Side-chain swaps in a nanobody designed against a Conidiobolus coronatus crystallin-domain protein

The target is a beta/gamma crystallin 'Greek key' domain-containing protein from Conidiobolus coronatus.

Target sequence: MKFILILPTLITSLSSRHLERRADGDTLSLYEHSSYNGREWKFTPRIFCKTLDGDARNQASSAHWRVKAPRNFKVQFYTEDNCRGNMKEWPGDQRYEDQPSNFGADGINDVIKSFRLVQQD

Starting nanobody, numbered sequentially along the chain: QVQLQQSGGGLVQAGGSLRLSCAASGRTDSIRAMGWFRQAPGKEREFVGGITAATGFITYADSVRGRFTISRDDAKATVYLQMNSLKPEDTAVYYCATDLRVRVGGRLVDEVIWGQGTQVTVSS

Computed backbone of the complex, before any changes:
Amino acid sequence: MKFILILPTLITSLSSRHLERRADGDTLSLYEHSSYNGREWKFTPRIFCKTLDGDARNQASSAHWRVKAPRNFKVQFYTEDNCRGNMKEWPGDQRYEDQPSNFGADGINDVIKSFRLVQQD
Amino acid sequence: QVQLQQSGGGLVQAGGSLRLSCAASGRTDSIRAMGWFRQAPGKEREFVGGITAATGFITYADSVRGRFTISRDDAKATVYLQMNSLKPEDTAVYYCATDLRVRVGGRLVDEVIWGQGTQVTVSS
């Protein structure tokens, strides 16, 4: 549990303890277009593989996430169901603005079929 | 091969508690994570929470955070789900799951093995 980085928002005067539930929830968004544009599909990042079975399947061109996992975790995106096939990954704690803005440059544009949060060890 | 045997579940009033258990058998050394999913009638199966085998890192879905607790007994290859402050919307069939890397036809693949499911019903 690594909440050290989350505590005391920049200004605390805003009742920044943020009802630790809602404000602290981990999220992962897939976007239809590059640079986080177009339709957004929101998911809870999870340590079990999530196979995309809805509108987001084979449609993602960029992704953003907020994950409070330890530094040795990765966010992995796969080109087949059940976290199989080709894979690209980023550190779970990658700076928000440095997260994948163009899956085309990563070679997996519009072919992502599953993803997961995984602990490296 | 890994098999899962679930126990626990049942009927409880809102605000009550239940504890579910999931025992793994077989090649349990291939388990990378264990966790819980649930499926309410007419809804897709959803992740509830899970725990990694290597370091015991636990994650929860937002809907249960603070109310449900996952723990494990490594000697028994068993994972528990303690459910407190239960609400009618927690009513579902709960499935234990394992995430493992197994060899199929000479290659390694990820596989999820499911328990048989147990009904949890929370009455108002």

All structures and effects described here are computed predictions, and none has been confirmed by experiment.

1. The binder is altered by G50S, and its predicted grip is greatly loosened. Gly50, in CDR2, only grazes the target's Ile47, and with serine the complex cannot be modelled reliably. There may be no room for even a small side chain, or the backbone may need glycine's flexibility.

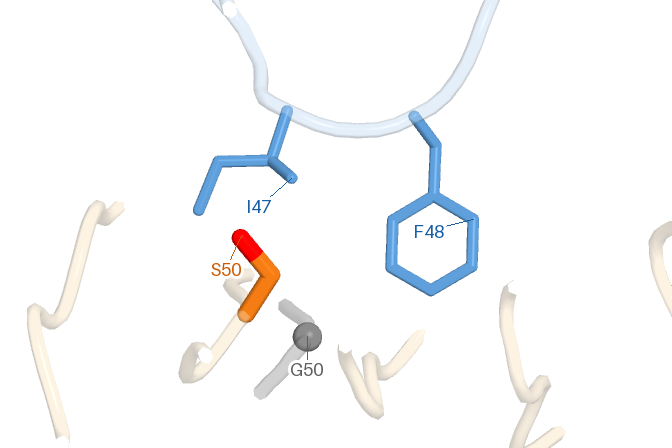
G50S beside target Ile47 and Phe48, with old side chains gray, new ones orange and target residues blue in the close-ups. Throughout, dashed lines are the polar contacts of just the one model drawn; the discussion ignores those that don't recur across predictions.

2. For F57W, the predicted change in binding is a large decrease. Phe57, in CDR2, rests against the target's Ala69, Pro70 and Phe73, whereas the tryptophan variant finds no dependable placement. This nonpolar patch may be a poor match for the larger double ring.

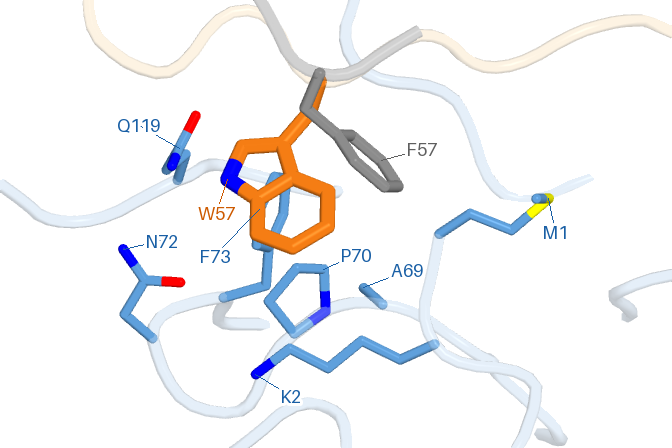
F57W laid onto the parent's pose, with target Ala69, Pro70 and Phe73.

3. In silico, A33N should raise affinity substantially. Ala33, in CDR1, lies against the target's Ile47 and Phe48. Asparagine keeps both contacts and adds a hydrogen bond to the Ile47 backbone, probably helping to fix CDR1 against this loop. The variant becomes the parent, the design on which further swaps are made.

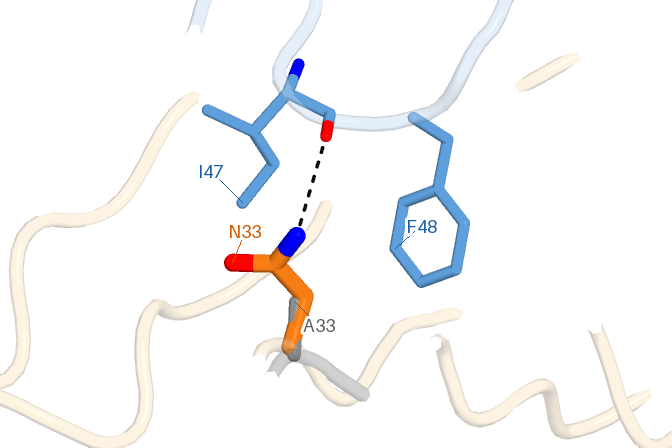
A33N with target Ile47 and Phe48.

4. On this prediction, A54S would make binding essentially no different. Ala54, in CDR2, just brushes the target's Gln119, and serine forms a hydrogen bond to it. The binder's Thr52 and Thr55 already bond to that glutamine, so another partner may add little. Ala54 stays.

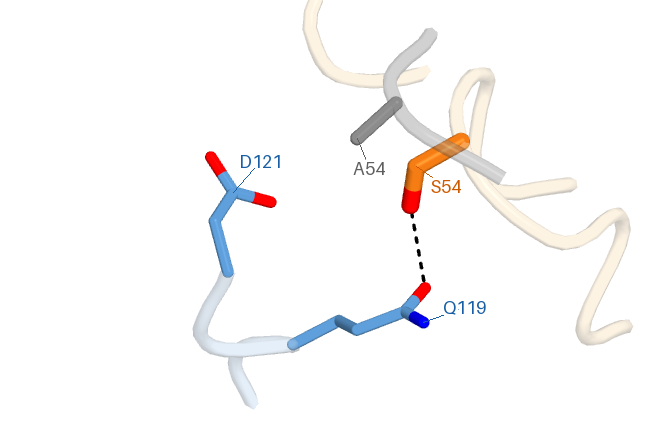
A54S with target Gln119 and Asp121.

5. The swap N33W sharply weakens the modelled grip. Asn33 both bonds to the backbone of the target's Ile47 and packs against Ile47 and Phe48, but tryptophan yields no trustworthy complex. The position seems too confined for a bulky ring, and Asn33 is kept.

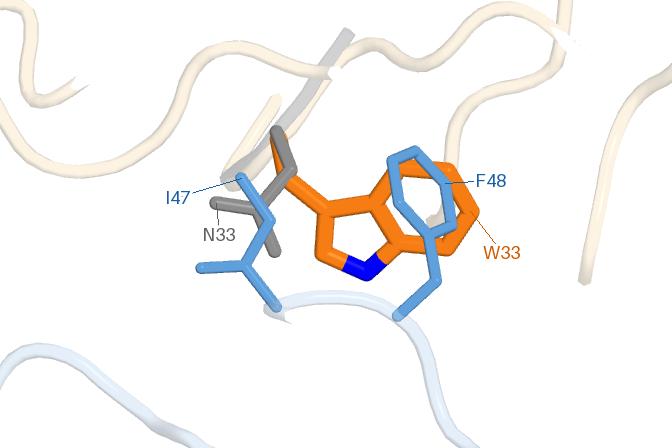
N33W laid onto the parent's pose, with target Ile47 and Phe48.

6. The computed change in binding for D110W is an increase. Asp110, in CDR3, forms a salt bridge with the target's Arg116 and, through its backbone, a hydrogen bond to Arg84. Tryptophan instead lies against the target's Arg116 and Val118, and the binder shifts. Its Asp99 takes over the Arg116 salt bridge, its Glu111 pairs with Arg84, and its Arg32 no longer sits near the like charge of Arg116. The gain plausibly reflects both new packing and better charge pairing. This variant is the new parent.

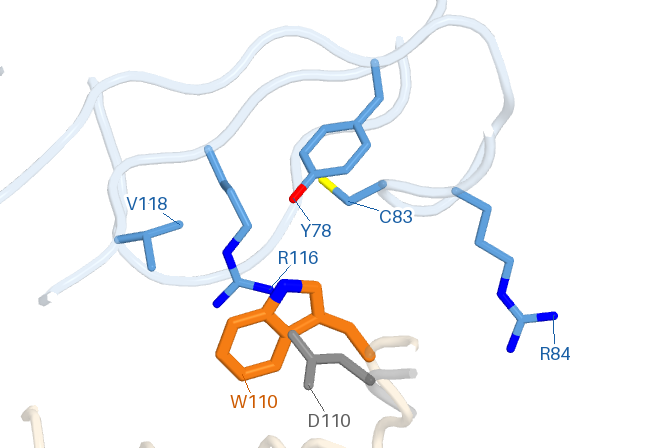
D110W with target Arg84, Arg116 and Val118.

7. In silico, F57L should lower affinity considerably. Leucine still reaches the target's Phe73 but loses the contacts that phenylalanine makes with Ala69 and Pro70. A shorter, branched side chain apparently cannot cover the patch as the flat ring does, and Phe57 remains.

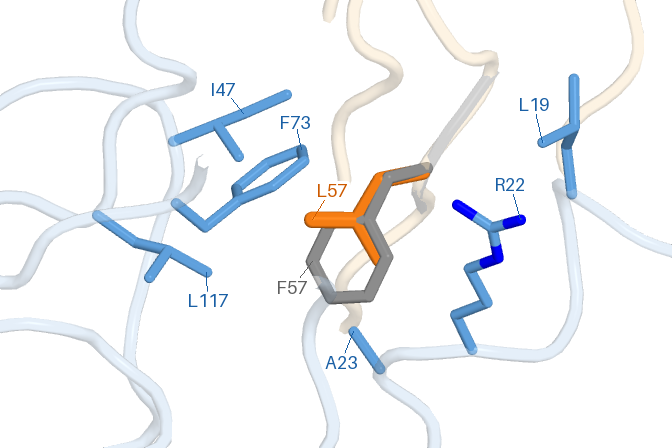
F57L, with the parent laid onto the new pose, and target Ile47, Phe73 and Leu117.

8. G50R would, on this prediction, make binding much weaker. Where glycine sits lightly against the target's Ile47, arginine bonds to the backbone of the target's His18, with the binder in a different pose altogether. As with serine, a side chain here seems incompatible with the parent's fit. Gly50 is retained.

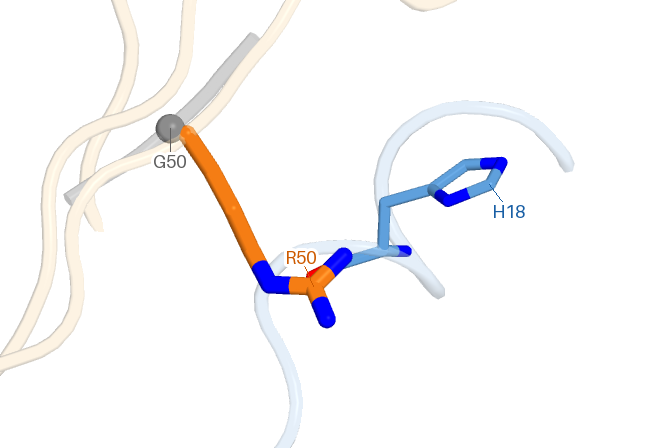
G50R, with the parent laid onto the new pose, and target His18.

9. With W110Y, the binder's predicted hold slackens. Tyrosine still packs against the target's Arg116 but no longer against Val118, suggesting that one ring spans less of this strand than tryptophan's two. The parent keeps Trp110.

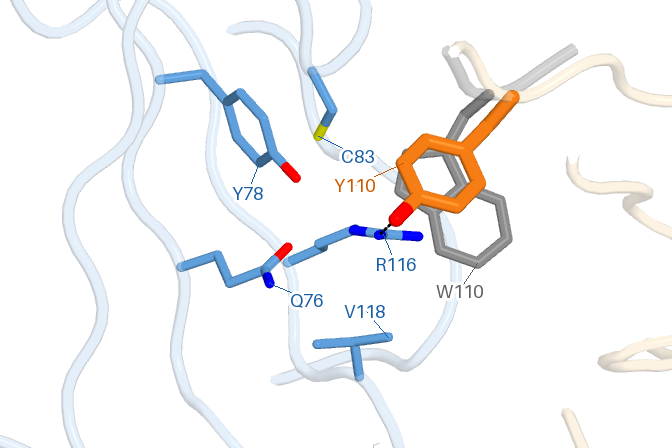
W110Y with target Tyr78, Arg116 and Val118.

10. For T55S, the expected change in binding is an increase. Serine preserves this CDR2 residue's hydrogen bond to the target's Gln119 while giving up threonine's packing against it. The binder shifts: its Thr59 now packs against the target's Arg46 and bonds to the Ile47 backbone, and its Trp110 bonds to the target's Tyr78, although the Glu111 salt bridge to Arg84 is lost. Removing a methyl group may let the binder settle into these contacts. The variant is carried forward as the parent.

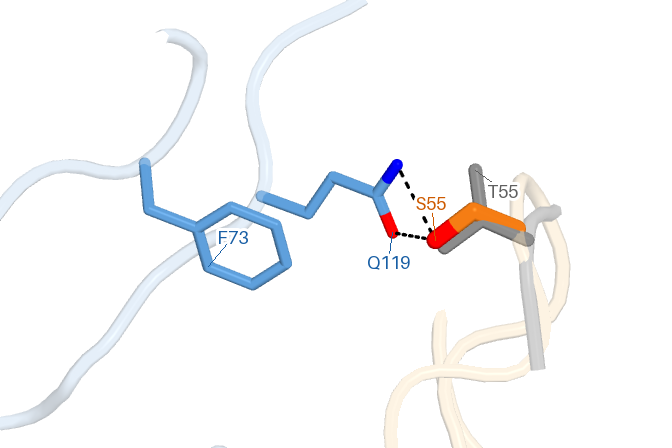
T55S with target Phe73 and Gln119.

11. In silico, F57M should reduce affinity markedly. Methionine touches the same target residues as phenylalanine, Ala69, Pro70 and Phe73, so the local contacts do not explain the drop. The pose moves, however, and the binder's Thr59 loses the target's Arg46 and Ile47 while its Val109 loses Arg84. With tryptophan and leucine also disfavored, the phenyl ring's particular shape may be what seats the binder. Phe57 stays.

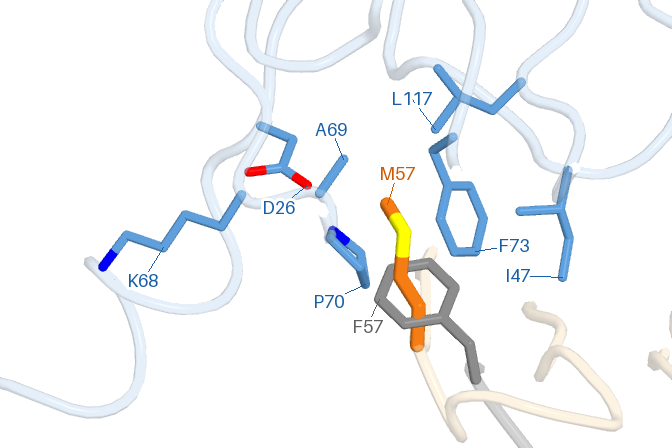
F57M with target Ala69, Pro70 and Phe73.

12. On this prediction, G50P would leave binding far weaker. Glycine now skims both Ile47 and Phe48 of the target, and proline gives no credible arrangement of the complex. Like serine and arginine, it adds bulk and restricts the backbone, either of which could be responsible. Gly50 is kept.

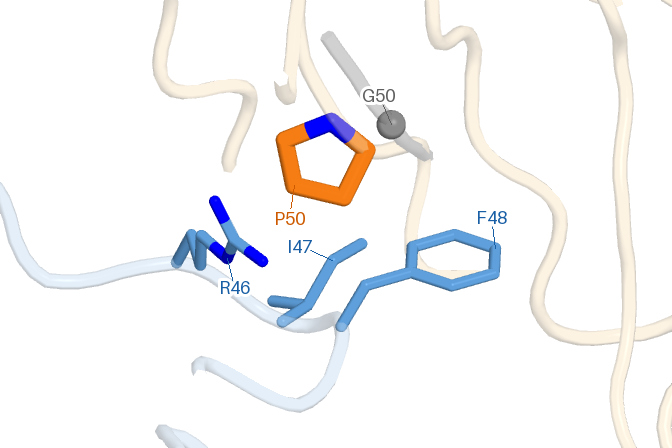
G50P laid onto the parent's pose, with target Arg46, Ile47 and Phe48.

13. The binder is altered by T52R, and its computed grip loosens greatly. Thr52, in CDR2, nestles among the target's Ile47, Phe73 and Gln119 and hydrogen-bonds to the glutamine. The arginine variant has no reliable pose, probably because a long, charged side chain does not suit this compact, partly nonpolar site. The parent is unchanged.

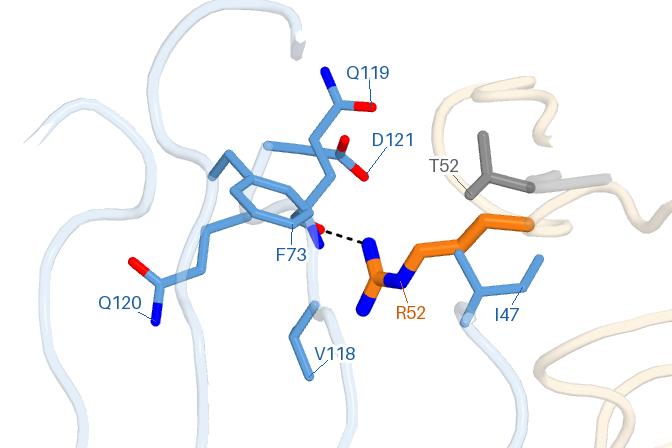
T52R with target Ile47, Phe73 and Gln119.

14. The predicted change for W110L is a decrease in binding. Leucine keeps the backbone hydrogen bond to the target's Arg84 but loses tryptophan's bond to Tyr78 and its packing on Arg116 and Val118. As the binder shifts, its Thr59 bond to Ile47 and its Asp99 salt bridge to Arg116 also break. Nonpolar character alone appears insufficient, and Trp110 remains.

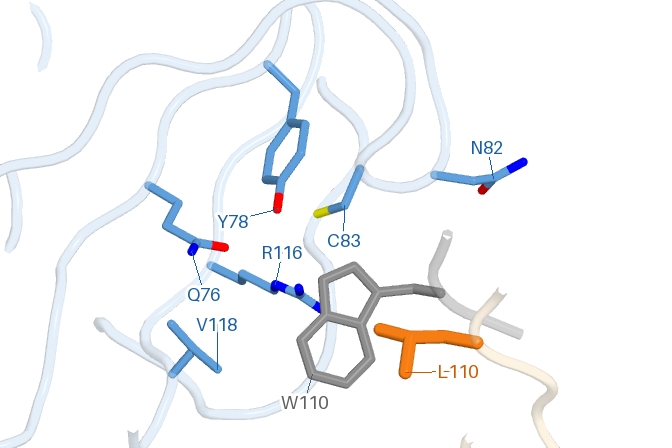
W110L with target Tyr78, Arg116 and Val118.

15. In silico, D99E should not appreciably alter affinity. In CDR3, either acid packs against the target's Phe48 and pairs with Arg116. Glutamate adds a hydrogen bond to the target's Cys49 backbone, and the binder's Phe57 gains contact with Ile47, yet neither brings a clear benefit. The shared charge may matter more than length, and Asp99 is retained.

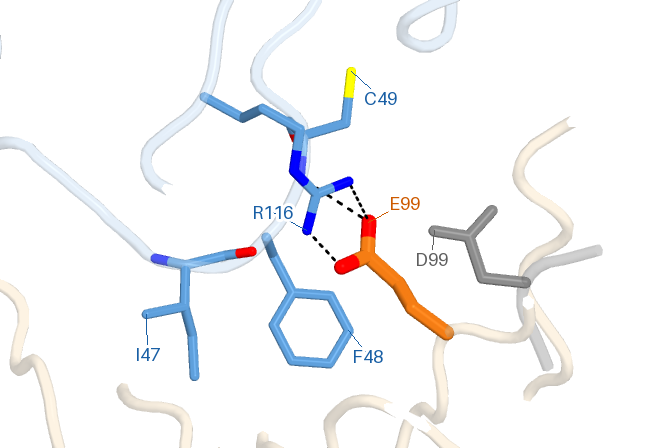
D99E with target Phe48, Cys49 and Arg116.

16. On this prediction, N33A, a return to the starting residue, would make binding weaker. Alanine still touches the target's Phe48 but loses both the packing and the backbone bond at Ile47. The binder shifts, releasing its Arg32 from the target's Gln119 backbone and its Thr59 from Arg46 and Ile47. This supports an anchoring role for Asn33, which stays.

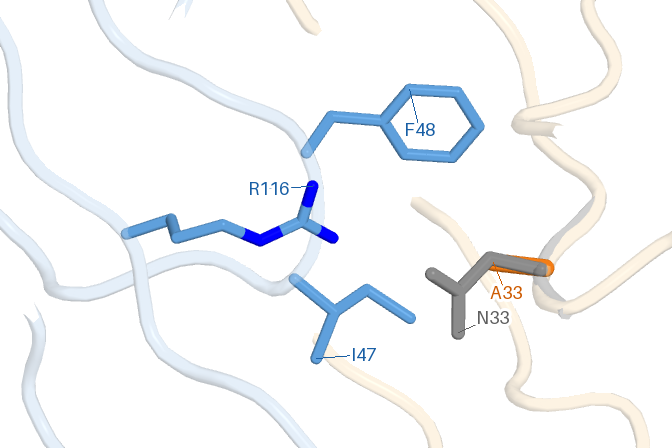
N33A with target Ile47 and Phe48.

17. The swap W110Y, now made on the Ser55 parent, again loosens the predicted grip. Tyrosine retains the backbone bond to the target's Arg84, but trades Tyr78, Arg116 and Val118 for packing and a backbone hydrogen bond at Cys49. In the shifted pose, the binder's Phe47 loses the target's Phe48, Thr59 loses its bond to Ile47, and Asp99 loses its salt bridge to Arg116. The Cys49 contacts apparently do not compensate, and Trp110 is kept.

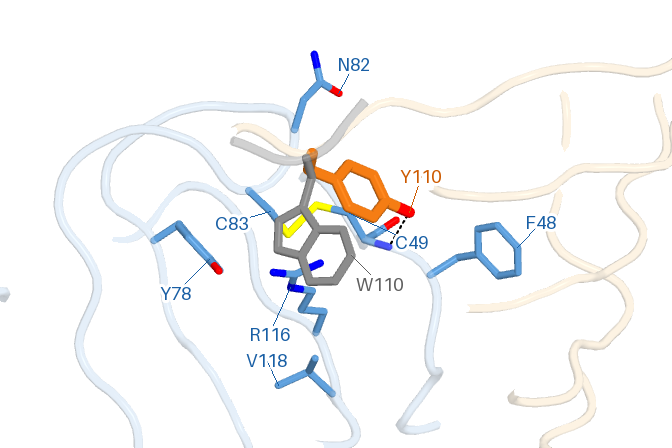
W110Y with target Cys49, Tyr78, Arg116 and Val118.

The best design overall is variant 10, A33N+T55S+D110W. Its interface is modelled with confidence, and it is predicted to bind far better than the starting nanobody.

Final sequence: QVQLQQSGGGLVQAGGSLRLSCAASGRTDSIRNMGWFRQAPGKEREFVGGITAASGFITYADSVRGRFTISRDDAKATVYLQMNSLKPEDTAVYYCATDLRVRVGGRLVWEVIWGQGTQVTVSS

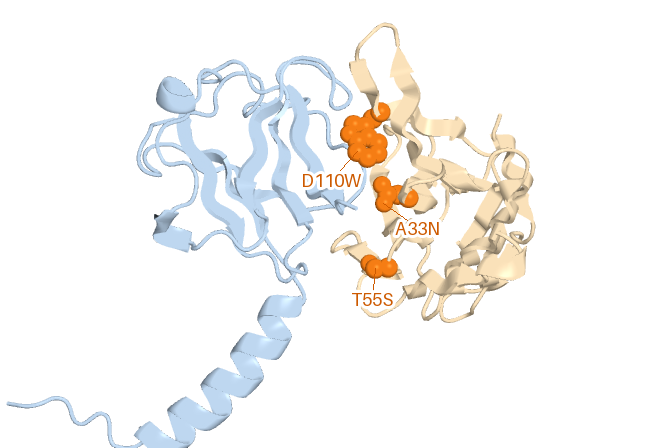
The whole final complex, with the target pale blue, the binder pale orange and the side chains that differ from the start as orange spheres.

The predictions favor a binder that closely surrounds the target's Arg46–Phe48 loop. The binder's Phe37, Phe47, Ala97 and Asp99 pack around Phe48, while Asn33 and Thr59 hydrogen-bond to the Ile47 backbone. A compact amide is preferred at position 33, and glycine at position 50. The target's Ala69, Pro70 and Phe73 are best served by phenylalanine at binder position 57, and its Gln119 by small hydroxyl side chains, Thr52 and Ser55. Along the target's Arg116 and Val118, the predictions favor tryptophan at binder position 110, which also bonds to Tyr78, with either acid at position 99 to pair with Arg116.

They disfavor added side chains at binder position 50, bulk at 33, a long charged residue at 52, other hydrophobic shapes at 57, and smaller replacements for Trp110. An extra hydrogen bond is not enough in itself, as those from positions 54 and 99 bring no clear predicted gain.